# Designing a minibinder against a Methanoregula small heat shock protein

## The target and its site

The target is a molecular chaperone of the small heat shock protein family, from the archaeon Methanoregula; the sequence used may be a single domain of it. Proteins of this family hold partly unfolded proteins and keep them from clumping. No assay stands behind anything here: the structures are models, and every effect on binding is a computed prediction.

Target sequence: MRHERQERSSAFNPSVHRRDEGRTIHVTVPLDGIAEEQIRFDLEKTTLTLSVTRDSEVTKKTLRVPGGTRFFKKKIHDGILEIILEKPAP

Starting binder, a 92-residue minibinder: SILRRMIRRYVRELVRALRQLARILRRDPEAVRIAEEIMRIAEAVEGFDRMYDLLDELSKHPGRNEEAVEISWRAFGLAVELEEAYEALQAQ

Predicted complex (target, then binder):
Amino acid sequence: MRHERQERSSAFNPSVHRRDEGRTIHVTVPLDGIAEEQIRFDLEKTTLTLSVTRDSEVTKKTLRVPGGTRFFKKKIHDGILEIILEKPAP
Amino acid sequence: SILRRMIRRYVRELVRALRQLARILRRDPEAVRIAEEIMRIAEAVEGFDRMYDLLDELSKHPGRNEEAVEISWRAFGLAVELEEAYEALQAQ
Repeated sequence: MRHERQERSSAFNPSVHRRDEGRTIHVTVPLDGIAEEQIRFDLEKTTLTLSVTRDSEVTKKTLRVPGGTRFFKKKIHDGILEIILEKPAP
Repeated sequence: SILRRMIRRYVRELVRALRQLARILRRDPEAVRIAEEIMRIAEAVEGFDRMYDLLDELSKHPGRNEEAVEISWRAFGLAVELEEAYEALQAQ
């Protein structure tokens, strides 16, 4: 492999802030320098997995969400990713 | 320690929520059984993956009963807080 990887510090470990707002769950992640194309989500049962790809390296963060929760909105503003999830309606 | 007190508080609140839910869903024996099993897991403070699976299954039992749905969401949130406090304690 031509591309040498420096011994990476644990520098890329973005914080994940979860805020339960009744019917919705708001997830906020500071992702400065990350393009939308580098971000993937997977929602299965009670697990949301956020995957961020940087230099062929994938960082995964997981959160617990109620079953039946669905993706509602994604927006990126000022290097901050906001995800809004919607709990299933009664 | 502070974290141990938080864990005990979350366990109590989770058990209380599950008892409320079991009371509302008392004519659904499977819901009651699931709620009771979650209480046992919470009191043991171990088996979080199984606890989430049971909470997910239980969340299907309220149907359109809005009170029961809200309590099931609250129980799930308390399980998340309990797990986070437990993990913080383990990291000390």

The site combines strand residues R18, D20 and R64 with loop residues G22, R23, K45, T46, V65, P66, G67, K87, P88 and P90. It is rich in positive charge, with D20 as its one acid, and V65 and the prolines add nonpolar surface.

The starting binder meets it with helices 3 and 4. On helix 3, D49 forms a salt bridge with the target's R64 and D53 forms one with K45, while Y52 lies against R64 and D56 against T46. On helix 4, E66 and V69 rest on P90, W73 covers R23 and K87, and F76 sits among T46, R64, V65 and P66. Both chains have an R64, so each mention below says whose it is.

## The loop and helix 4, near P90 and K87

The first mutant carries N65->S, in the binder loop just before helix 4. With this change, the binder is predicted to grip the target worse. Neither N65 nor S65 holds a steady contact with the target. The visible loss is next door, where E66 no longer rests on P90. Whether that accounts for the drop is unclear, since serine is simply a smaller polar residue. The starting binder stays the working design.

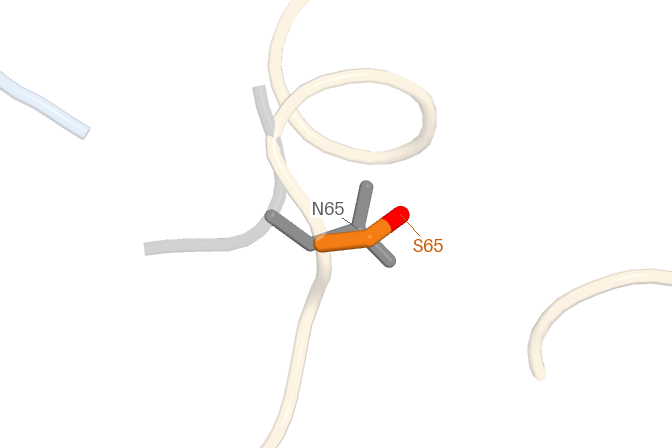
The binder's N65->S change, with the old side chain in gray and the new one in orange; no target residue is close enough to be drawn in blue. The close-ups each come from a single predicted structure, whose polar contacts are dashed; the discussion ignores those that don't recur across predictions.

The next mutant pairs R64->W, in the same binder loop, with E66->Q, at the start of helix 4. The double variant is a drop: it is modelled to bind the target worse. The binder's R64 only grazed P90, and W64 finds no steady contact. E66 rested firmly on P90, while Q66 merely brushes it, and the whole binder shifts on the target. The weaker hold on P90 may contribute, but the two changes cannot be told apart. The working design is unchanged.

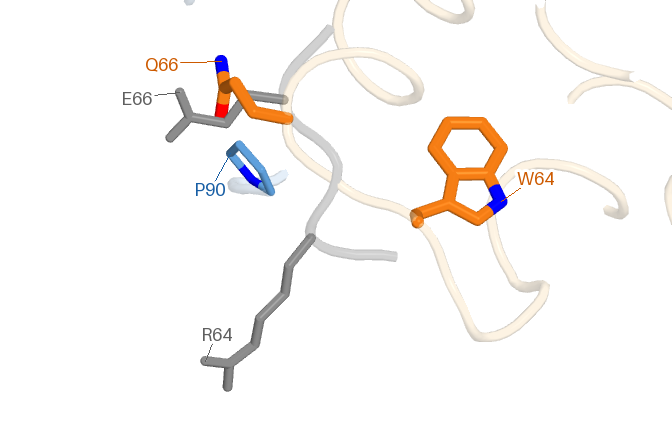
The binder's R64->W and E66->Q changes beside the target's P90.

Next comes G77->R, midway along helix 4. The change is predicted to be unfavorable for binding. G77 has no side chain to offer and touches nothing steadily. R77 ends up close to the target's K87, and two positive charges near each other probably repel. The working design keeps its glycine.

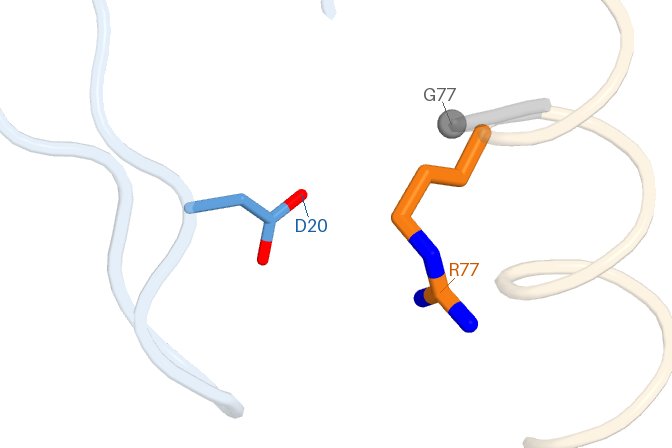
The binder's G77->R change, with the target's D20 drawn.

Another mutant returns to position 66 with E66->N alone. For this variant, predicted binding to the target probably persists unchanged. N66 rests on P90 just as E66 did. Proline is nonpolar, so this contact likely does not depend on the glutamate's charge. With nothing gained, E66 stays in the working design.

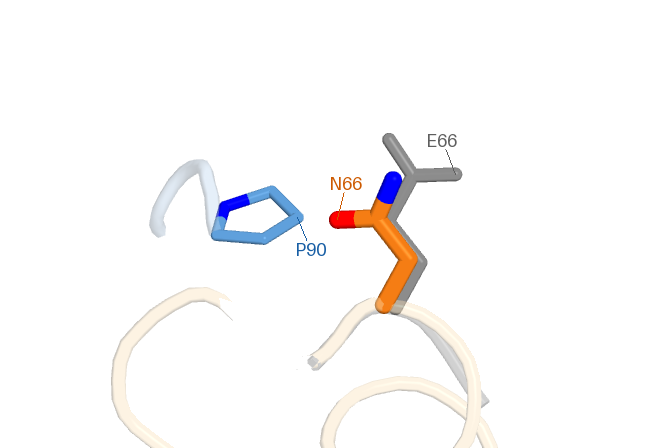
The binder's E66->N change against the target's P90.

## The F76 patch, and helix 2 behind it

This mutant combines F76->I with E83->D, both on helix 4. The pair is predicted to hurt binding, and by a large margin. F76 sat among the target's T46, R64, V65 and P66, while E83 only skimmed the target's R64. With both changes in place, the model can no longer settle on a reliable placement of the binder, so there are no new contacts to read. Isoleucine is nonpolar but lacks the flat aromatic ring, a likely handicap here, although E83->D may share the blame. The working design stands.

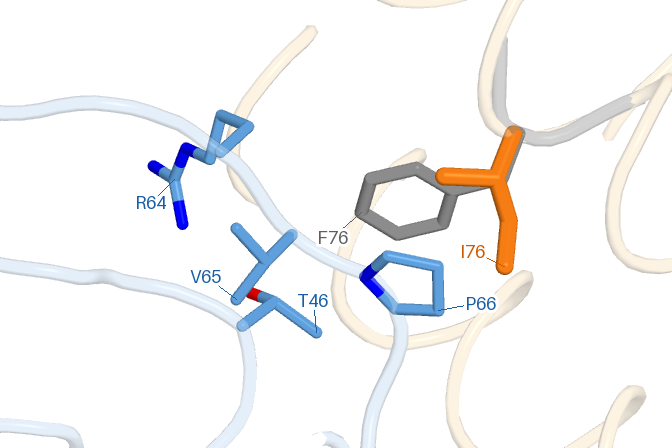
The binder's F76->I change, laid onto the earlier design's pose, among the target's T46, R64, V65 and P66.

The next change is A44->G, on helix 2, away from the target. The verdict on A44->G is improved binding, as predicted. Neither the alanine nor the glycine makes a steady contact with the target, so the interface does not show why removing one methyl group should help. A44->G is carried forward, and the binder containing it becomes the working design.

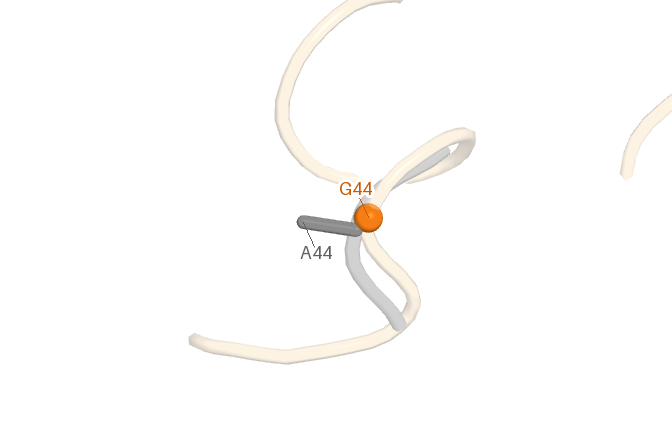
The binder's A44->G change on helix 2, with no target residue close enough to be drawn.

## Helices 3 and 4 across the strands

G77->R is now made again, this time on the binder with G44. With it, this binder is once more predicted to grip the target worse. The contacts look quite different from before: R77 now lies against the target's D20 and forms a salt bridge with it. Opposite charges should attract, so the local chemistry looks sound and does not explain the setback. G77 remains in the working design.

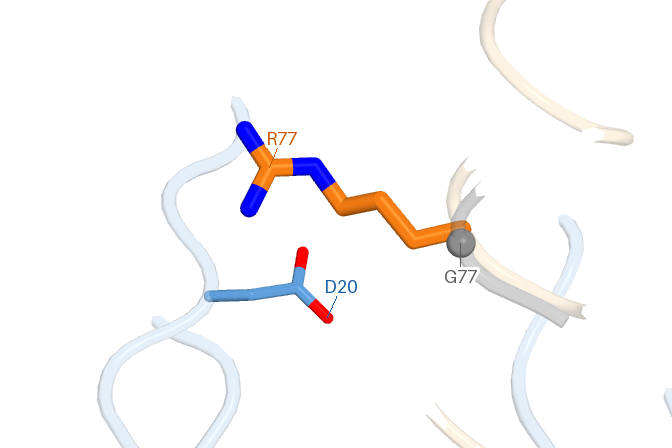
The binder's G77->R change in the G44 background, beside the target's D20.

The following mutant joins Y52->E, on helix 3, with F76->L, on helix 4. The double variant is a drop, modelled to bind the target far worse. Y52 lay against the target's R64, and F76 filled the patch formed by T46, R64, V65 and P66. With both replaced, no dependable placement of the binder emerges. Each change removes an aromatic ring from the interface, which probably costs contact area, but their separate shares are unknown. Both aromatics stay in the working design.

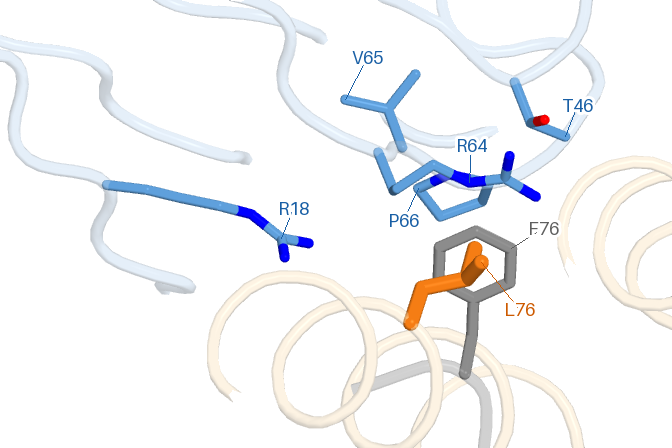
The binder's F76->L change, with the target's R18, T46, R64, V65 and P66 drawn.

Next, G63->F, in the loop before helix 4, is paired with V80->E, further along that helix. Together they are predicted to be strongly unfavorable for binding. G63 only skimmed P90, whereas V80 rested on the target's R18. Again the model cannot place the altered binder with confidence. A glutamate could in principle attract R18, so the result suggests that the nonpolar contact made by valine matters more, though the bulky F63 may also be at fault. The working design keeps G63 and V80.

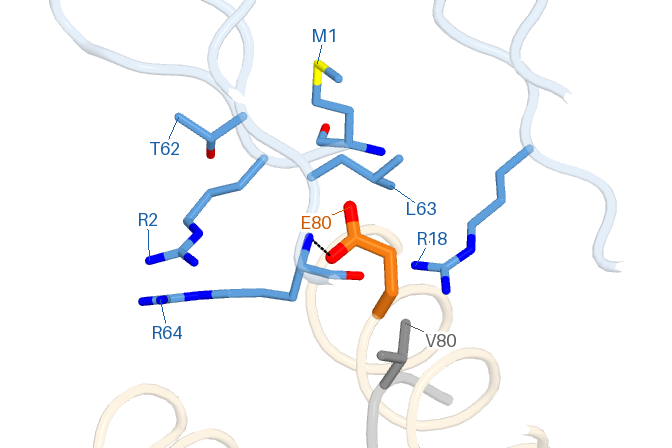
The binder's V80->E change, with the target's R18 and R64 among the residues drawn.

Further along helix 4, a mutant makes the single change E84->D. For this variant, predicted binding to the target probably deteriorates. Neither side chain has a steady contact with the target. Aspartate keeps the negative charge on a shorter side chain, and the contacts do not reveal why that should matter. E84 stays in the working design.

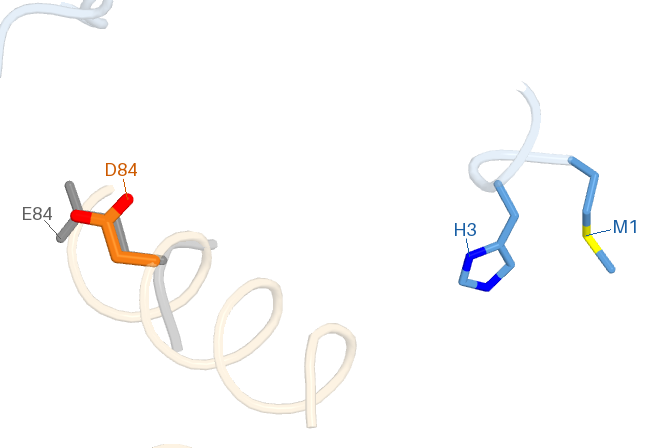
The binder's E84->D change, with the target's M1 and H3 drawn.

## Helix 2, the loop and the middle of helix 4

This mutant makes two changes: A35->I, on helix 2, and E66->R, at the start of helix 4. The pair is predicted to help binding. I35, like A35, has no steady contact with the target. E66 rested on P90, but R66 does not hold that contact, so the gain comes despite a loss at the interface. The contacts do not explain it, and neither change can claim it alone. Both are carried forward, and the working design now has I35, G44 and R66.

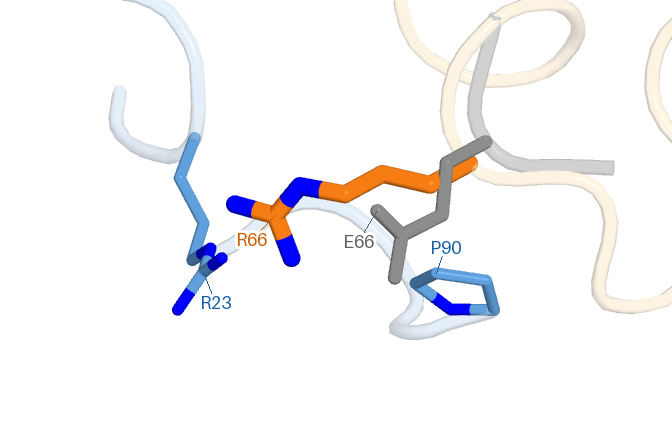
The binder's E66->R change, with the target's R23 and P90 drawn.

On this new background, G77->R is tried again. The verdict here is improved binding, again by prediction. R77 lies against the target's D20, the one acidic residue in the site, and attraction between opposite charges is a plausible part of the gain. It cannot be the whole story, because the same change also reached D20 in the earlier G44 background and was predicted to weaken binding. The benefit seems to depend on the rest of the binder, or else the prediction itself is unsteady. R77 joins the working design.

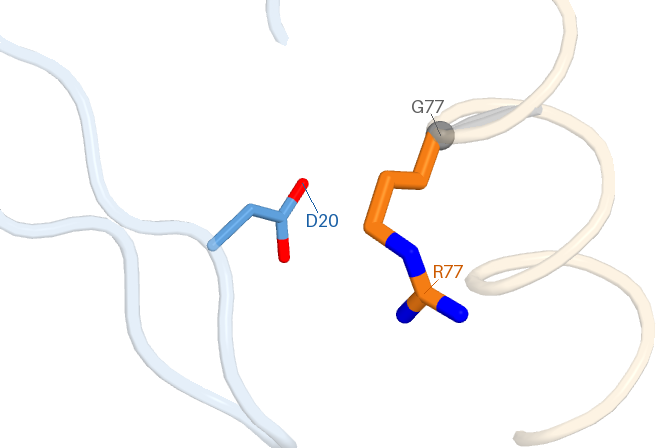
The binder's G77->R change in the I35, G44 and R66 background, beside the target's D20.

N65->S is also repeated, now in the binder with R77. With this change, the binder is expected to grip the target worse, as it was in the starting background. Neither residue has a steady contact with the target, and this time no neighboring loss offers a clue. The cause remains open, and N65 stays.

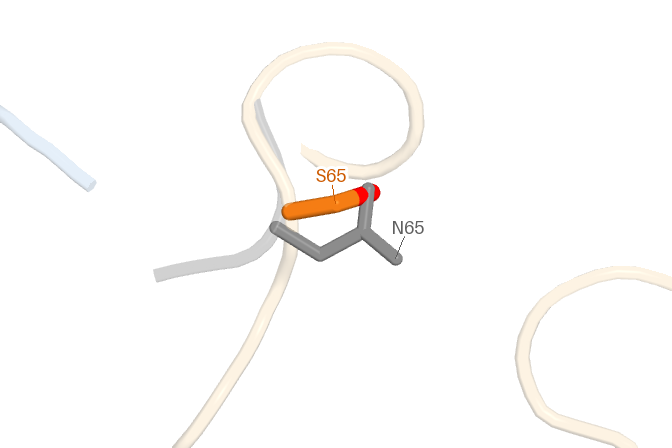
The binder's N65->S change in the R77 background, with no target residue close enough to be drawn.

## W73 and the outer part of helix 4

The next mutant carries W73->Y, on helix 4. This variant is a drop, and is modelled to bind the target far worse. In the working design, W73 covers the target's G22, R23 and K87. Y73 keeps K87, picks up P66 and adds a hydrogen bond from its side chain to the backbone of P88, but it loses G22 and R23. Tyrosine is aromatic too, yet smaller, and the lost coverage probably outweighs the new bond. W73 is retained.

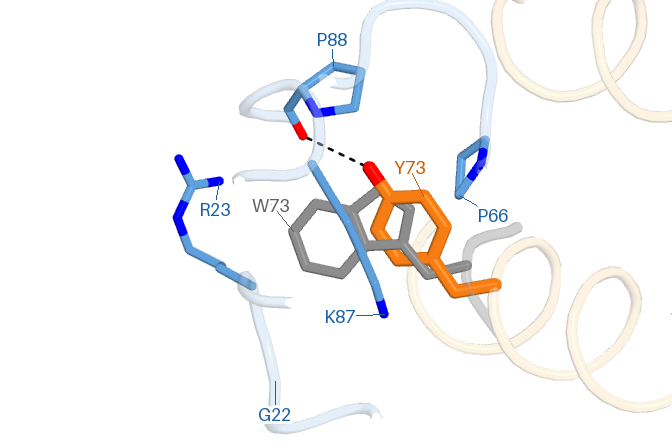
The binder's W73->Y change among the target's G22, R23, P66, K87 and P88.

Another mutant reverses position 66 with R66->E and adds A88->R, near the end of helix 4. The combination is predicted to be strongly unfavorable for binding. R66 only skims P90 in the working design, and E66 makes no steady contact here, unlike the glutamate in the starting binder. Position 88 is clear of the target with either residue. So little changes at the interface that the size of the drop goes unexplained, and it cannot be assigned to one change. R66 and A88 remain.

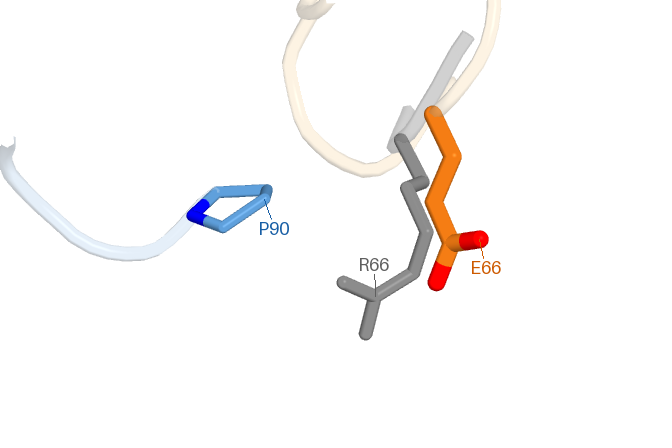
The binder's R66->E change near the target's P90.

E84->D is then made once more, in the current background. For this variant, predicted binding to the target probably deteriorates, and this time greatly. As before, neither acid has a steady contact with the target, so the shorter side chain is the only obvious difference, and the reason stays hidden. The working design keeps E84.

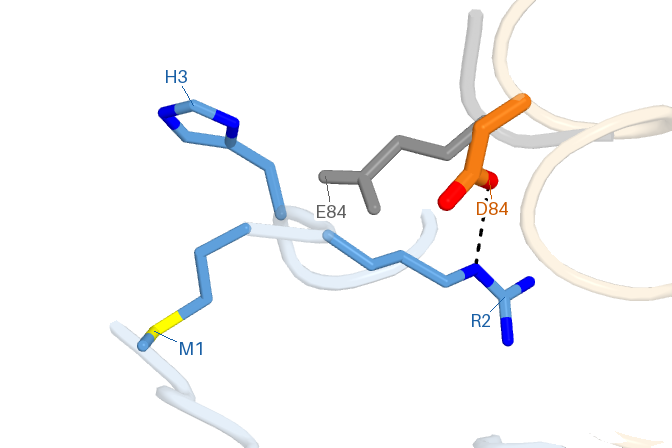
The binder's E84->D change in the R77 background, with the target's M1, R2 and H3 drawn.

The next mutant combines V80->K with E87->Y, both on helix 4. The pair is predicted to hurt binding badly. V80 rests on the target's R18, while E87 has no steady contact. No trustworthy placement of the changed binder results. Lysine, like the glutamate tried earlier, puts a charge where a nonpolar side chain had been, and here the charge also matches that of R18. That probably hurts, though E87->Y may add to the damage. V80 and E87 stay.

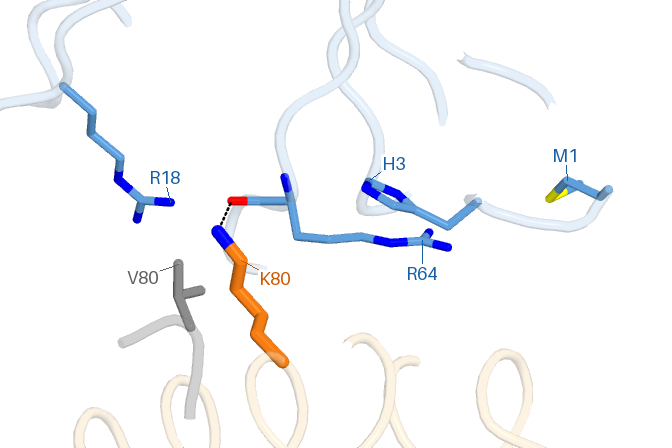
The binder's V80->K change, with the target's M1, H3, R18 and R64 drawn.

A further mutant makes E84->Y. The verdict on this change is reduced binding, by prediction. E84 has no steady contact, and Y84 gains only a glancing one with the target's R18. A larger aromatic side chain therefore brings little new contact here, and it gives up the glutamate's negative charge. E84 is kept.

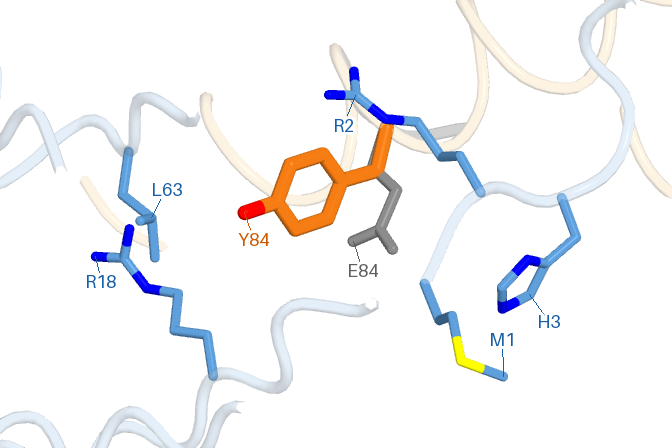
The binder's E84->Y change, with the target's M1, R2, H3, R18 and L63 drawn.

## The resulting design

The best design overall is the working design with A35->I, A44->G, E66->R and G77->R. It is predicted to bind far better than the starting binder, and the model places it with confidence. Whether it truly binds is unknown.

Final binder sequence: SILRRMIRRYVRELVRALRQLARILRRDPEAVRIIEEIMRIAEGVEGFDRMYDLLDELSKHPGRNREAVEISWRAFRLAVELEEAYEALQAQ

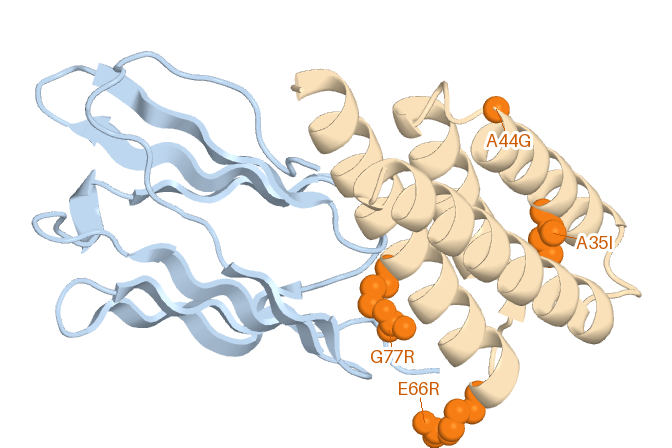
The whole final complex, with the target in pale blue, the binder in pale orange, and the side chains that differ from the start as orange spheres.

## What this target wants from a binder

The predictions favor a nonpolar and aromatic core on helix 4, flanked by acids on helix 3. W73 has the clearest support: it covers G22, R23 and K87, and even tyrosine, tested alone, is predicted to be much worse. F76 belongs among T46, R64, V65 and P66. Its replacement by isoleucine or leucine went with large predicted losses, but always alongside a second change, so the case for phenylalanine is strong rather than proven. V80 against R18 is similar: charged residues of either sign fared badly there, each time with a companion change.

On helix 3, D49 and D53 pair with the target's R64 and K45, which suits so basic a surface. They were never varied, nor were D56 beside T46 and V69 against P90, so keeping them is a sensible default rather than a tested rule. Y52 on the target's R64 was changed only together with F76.

Position 77 can use a positive side chain that reaches D20, but the predictions favor it only in the background with I35, G44 and R66. An arginine that drifts toward K87 is best avoided. At position 66, asparagine matches glutamate, and arginine appears in the better design, though its own contribution was never separated from that of A35->I. Contact with P90 at this position does not seem essential.

Residues away from the target deserve care too. The predictions favor G44 and disfavor serine at N65 and aspartate or tyrosine at E84, all without an explanation in the contacts. For the next round, they favor leaving N65, W73, F76, V80 and E84 alone, and testing A35->I and E66->R separately.